The target, a HicA family toxin from a type II toxin-antitoxin system: MANRNTLHSNKLDAFRKWLIKDGWTIEEPKGIWEVLRAKKAGRQNPLIVYQKMNKEHLSVLDRDIDVIKRFLQEK

The starting design, an 86-residue minibinder: SSARDRRLMRIINRLIDILEAFFDFALENRDERLIDEMQRTAARAMRMSLEDAVRFLARGVREVGRDIARVIARKRAASGEGAASQ

The site on the target is mostly loops. One carries Gly31, Ile32, Trp33 and Glu34, and another carries Lys52 and Met53. Ile48 and Tyr50 lie on a strand, while Leu61 leads into a helix bearing Asp62 and Arg63. The binder meets this surface with its first two helices and the loop between them.

All structures here are predicted, and each effect on binding is a computed judgement of the modelled interface, not a measurement. Each mutant is made from the baseline, the best design so far, and compared with it.

Problem: What does L27V, in the binder's first helix, do?

Solution: The mutant ranks lower. Leu27 rests against the target's Tyr50 and Leu61, and the shorter valine may fail to reach this hydrophobic patch. The mutant cannot be placed reliably on the target, so its contacts are unknown.

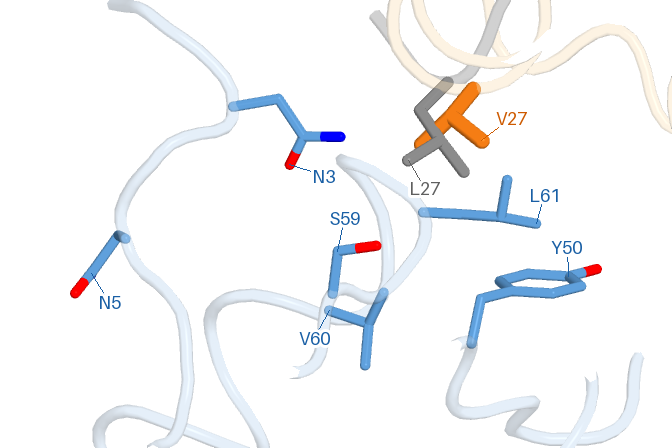
L27V near target Tyr50, Val60 and Leu61, with the old side chain gray, the new one orange and target residues blue. Only one of the repeated predictions is pictured each time, with dashes for its possible hydrogen bonds; the discussion ignores those that don't recur across predictions.

Problem: How does R30N, in the binder's connecting loop, fare?

Solution: It ranks far higher and becomes the baseline. Arg30 forms a salt bridge with target Asp62 but also lies against target Arg63, another positive residue. Asn30 stays against Arg63 and hydrogen bonds to the backbone of both. Elsewhere, binder Leu27 gains a backbone-to-backbone hydrogen bond with Asp62, and binder Met46 leaves target Met53. A short polar side chain probably lets the loop settle more closely.

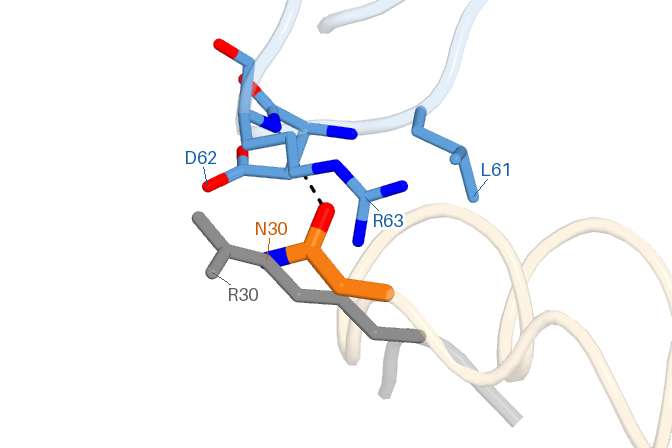
R30N beside target Leu61, Asp62 and Arg63.

Problem: Where does F23V, in the first helix, land?

Solution: Higher, so it is carried forward. Phe23 touches the target's Trp33, Tyr50 and Lys52, and valine gives up Tyr50. Binder Glu20 gains a backbone hydrogen bond to Lys52 and binder Gln39 reaches target Ile32, while binder Ala42 and Ala43 lose contacts. Removing the ring may let its neighbors seat better.

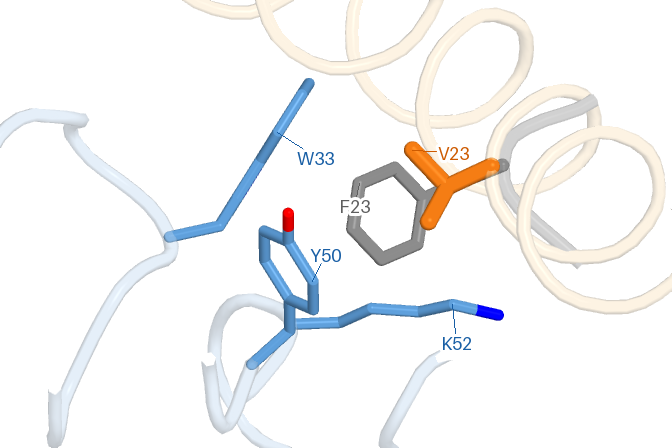
F23V with target Trp33, Tyr50 and Lys52.

Problem: E32D shortens an acidic side chain in the second helix. What follows?

Solution: The ranking is about level, and Glu32 stays. Both acids form a salt bridge with target Arg63, and the packing simply moves from target Ile48 to Leu61.

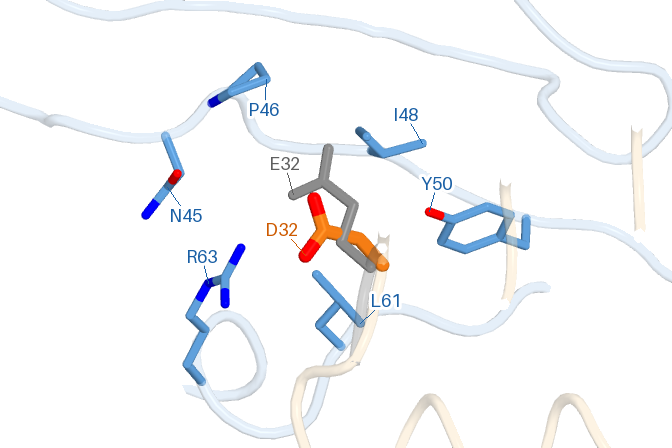
E32D among target Ile48, Leu61 and Arg63.

Problem: What about E32F, an aromatic ring at the same position?

Solution: Again there is little change. Phe32 lies against target Leu61, giving up both Ile48 and the Arg63 salt bridge. Either that bridge contributes little or the new packing makes up for it.

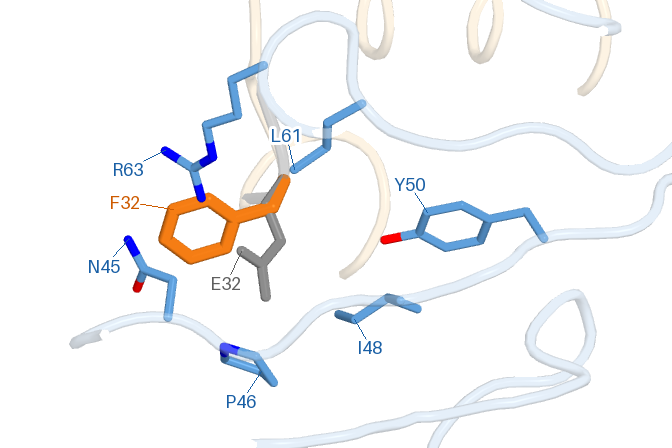
E32F near target Ile48, Leu61 and Arg63.

Problem: How does I35W, in the second helix, compare?

Solution: It ranks far lower. Ile35 sits on target Tyr50. Tryptophan keeps that contact, adds target Trp33 and Glu34, and hydrogen bonds to the latter, but the binder shifts. Despite some new contacts elsewhere, binder Asp24 loses its salt bridge to target Lys52, and binder Leu27 loses target Val60 and its backbone bond to Asp62. The bulky ring seems to gain local contacts at the expense of the overall fit.

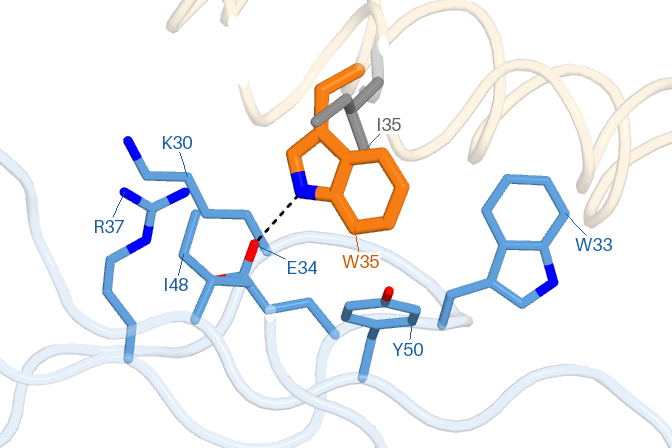
I35W, with the old binder laid onto the new pose, near target Trp33, Glu34 and Tyr50.

Problem: One turn along, what comes of Q39V?

Solution: A far lower ranking. Gln39 lies along the target's Gly31, Ile32 and Trp33 and hydrogen bonds to the Trp33 backbone. Valine, short and nonpolar, loses both Ile32 and the hydrogen bond, and either loss could matter.

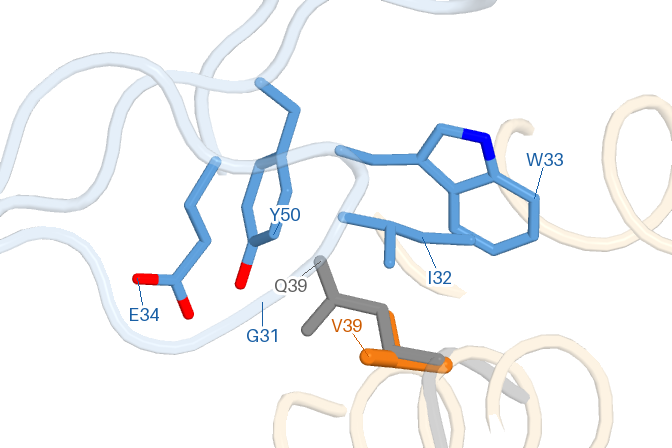
Q39V against target Gly31, Ile32 and Trp33.

Problem: Back in the loop, what does N30L do?

Solution: This mutant falls far below the baseline. Leucine touches target Asp62 and Arg63, but its side chain cannot hydrogen bond to their backbone as Asn30 does. Since the two are similar in shape, those bonds are the likely difference.

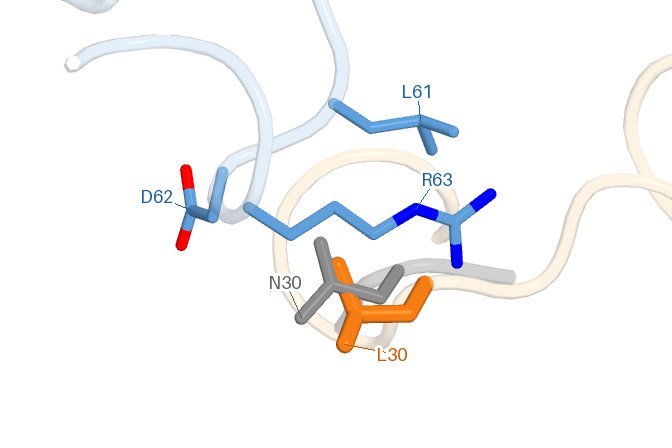
N30L beside target Leu61, Asp62 and Arg63.

Problem: A26F enlarges a residue in the first helix. How does it rank?

Solution: Lower. Alanine and phenylalanine both only graze target Leu61. Binder Ile16 gains a contact with target Met53, and binder Gln39 a hydrogen bond to target Glu34, so the contacts do not explain the drop.

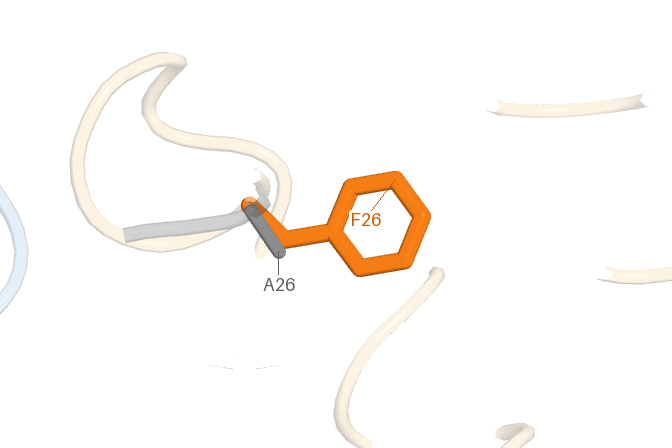
A26F, with no target residue close enough to be drawn.

Problem: What is the effect of M38Q, in the second helix?

Solution: The design ranks lower. Both side chains lie against target Trp33, so no contact disappears. Nonpolar methionine is plausibly a better partner for the indole ring than a polar amide.

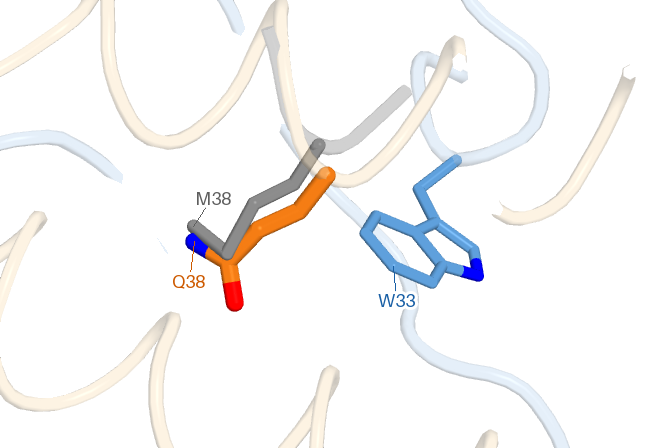
M38Q next to target Trp33.

Problem: E28A removes a charge from the first helix. What happens?

Solution: The ranking hardly moves. Glu28 forms a salt bridge with target Arg4, whereas alanine merely brushes target Asp62. That ion pair appears dispensable.

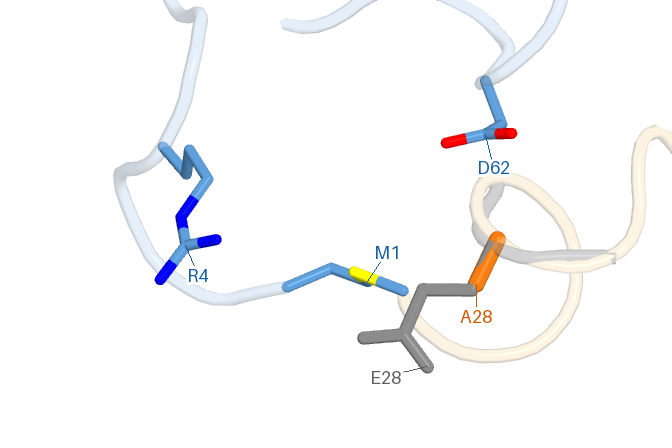
E28A with target Met1, Arg4 and Asp62.

Problem: And with E28W at that position?

Solution: It too ranks about level, so Glu28 remains. Tryptophan lies against target Arg4 in place of the salt bridge, and binder Ala42 picks up target Trp33. The position seems to accept very different side chains.

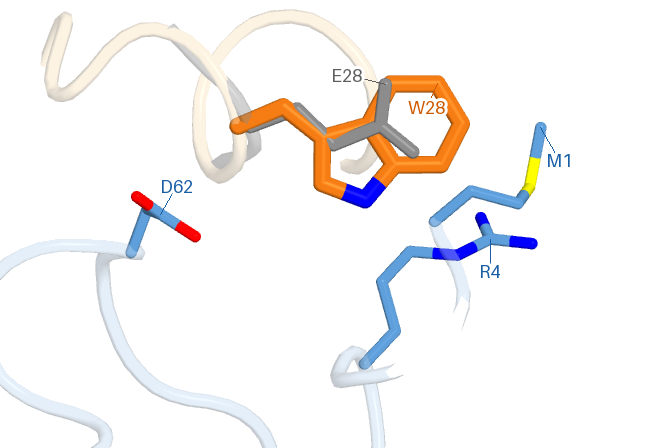
E28W with target Met1, Arg4 and Asp62.

Problem: How does Q39K, a positive charge in the second helix, fare?

Solution: It ranks lower. Lysine keeps target Ile32 and Trp33, adding a salt bridge to Glu34 and a hydrogen bond to the backbone of target Lys30. However, it loses Gly31 and the Trp33 backbone bond and brings its charge near target Arg37, while binder Val23 leaves target Lys52. These costs apparently outweigh the gains.

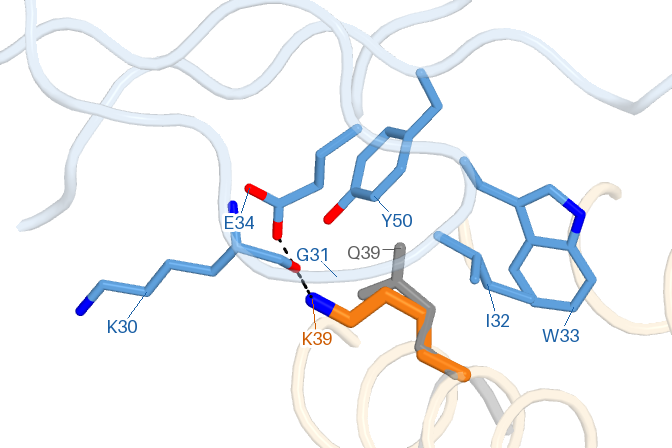
Q39K along target Lys30, Ile32, Trp33 and Glu34.

Problem: Where does N30D, an acid in the loop, come out?

Solution: About even with the baseline, which keeps Asn30. Aspartate likewise hydrogen bonds to the backbone of target Asp62 and Arg63, and it touches both. Set beside arginine and leucine, this suggests that a short hydrogen-bonding group is what counts, whether neutral or negative.

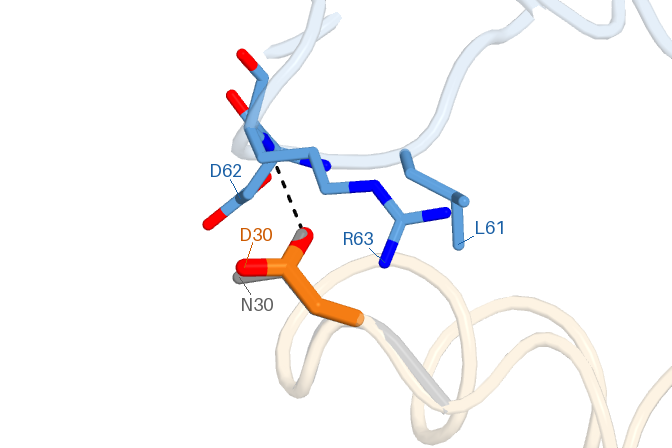
N30D beside target Leu61, Asp62 and Arg63.

Problem: Q39N keeps the amide but shortens the side chain by one carbon. What results?

Solution: The mutant ranks far lower. Asparagine retains target Gly31, Trp33 and the backbone hydrogen bond, but loses Ile32. Binder Val23 also loses target Lys52, and new contacts from binder Leu19, Asn30 and Ala42 do not compensate. Both short replacements miss Ile32 and fall further than lysine does, so reach probably matters alongside hydrogen bonding.

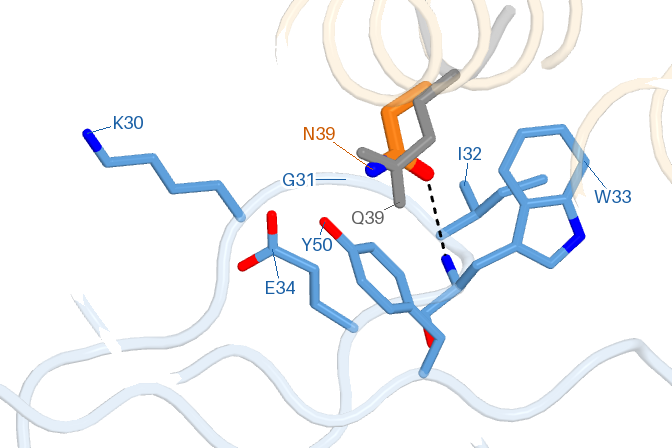
Q39N against target Gly31, Ile32 and Trp33.

Problem: Further along the second helix, what does A42V do?

Solution: It ranks higher and joins R30N/F23V in the baseline. Ala42 scarcely reaches target Ile32, while valine rests on both Ile32 and Trp33. Its two extra methyl groups likely fill a small gap beside these hydrophobic residues.

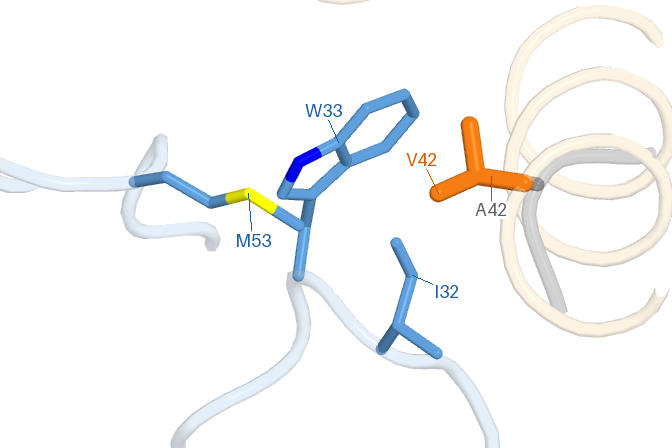
A42V near target Ile32, Trp33 and Met53.

Problem: V23F restores the original ring in the first helix. How does it rank now?

Solution: Lower, and Val23 stays. Phenylalanine adds target Tyr50 to Trp33 and Lys52, but binder Glu20 loses its backbone bond to Lys52, and binder Glu32 moves from target Ile48 to Leu61. The Glu20 bond accompanies valine in both comparisons, supporting the idea that the ring hinders a close fit.

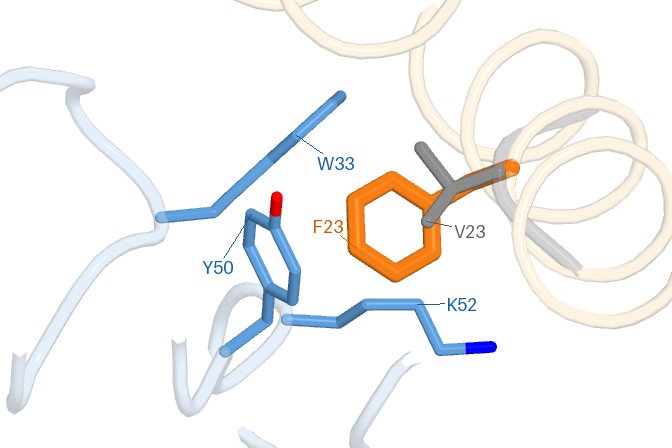
V23F with target Trp33, Tyr50 and Lys52.

Problem: What follows when E20Q neutralizes an acid in the first helix?

Solution: The ranking is essentially unchanged, and Glu20 is kept. Glutamine preserves the hydrogen bonds to target Trp33 and the Met53 backbone, and the packing against Trp33 and Lys52. It loses the backbone bond to Lys52 but adds packing against Met53. Neither the charge nor that one bond seems decisive.

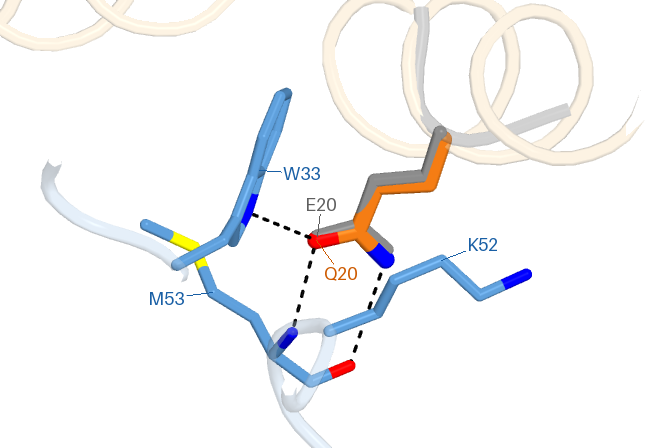
E20Q among target Trp33, Lys52 and Met53.

Problem: With Val42 now in the binder, how does E32D fare?

Solution: It ranks about the same, so the baseline stands. Aspartate again trades target Ile48 for Leu61 while holding the salt bridge to Arg63.

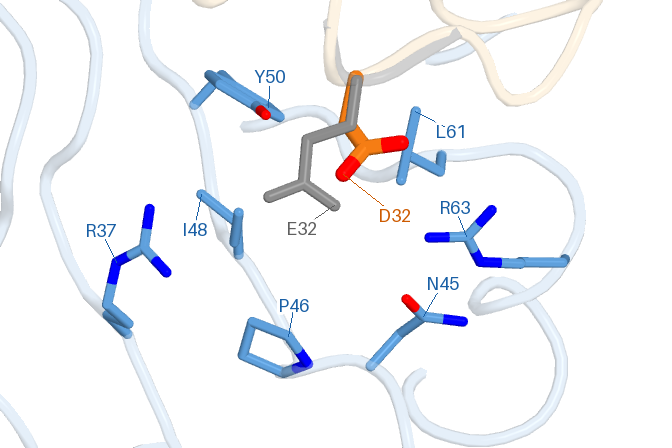
E32D near target Ile48, Leu61 and Arg63.

The best design is F23V/R30N/A42V, which ranks far higher than the start and has a confidently predicted interface: SSARDRRLMRIINRLIDILEAFVDFALENNDERLIDEMQRTVARAMRMSLEDAVRFLARGVREVGRDIARVIARKRAASGEGAASQ

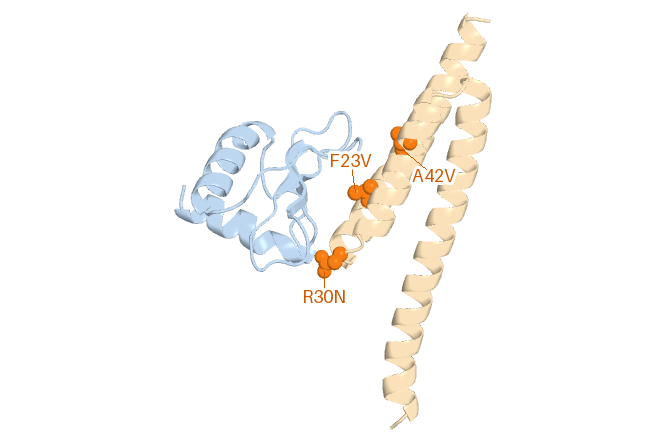
The final complex, with the target pale blue, the binder pale orange and the F23V/R30N/A42V side chains as orange spheres.

The predictions favor a binder that surrounds the target's Trp33 with moderately sized nonpolar side chains: valine at binder positions 23 and 42, and methionine at 38. They also favor keeping binder Leu27 and Ile35 against target Tyr50.

Hydrogen bonds to the target's backbone complete the modelled interface. Binder position 30 does best with asparagine or aspartate facing target Asp62 and Arg63. Position 39 prefers glutamine, which both reaches target Ile32 and bonds to the Trp33 backbone, and position 20 takes glutamate or glutamine. Positions 28 and 32 are tolerant, even when their salt bridges are lost.

For predicted binding, the things to avoid are aromatic bulk at binder positions 23, 26 and 35, shorter side chains at 27 and 39, lysine at 39, glutamine at 38, and leucine or arginine at 30.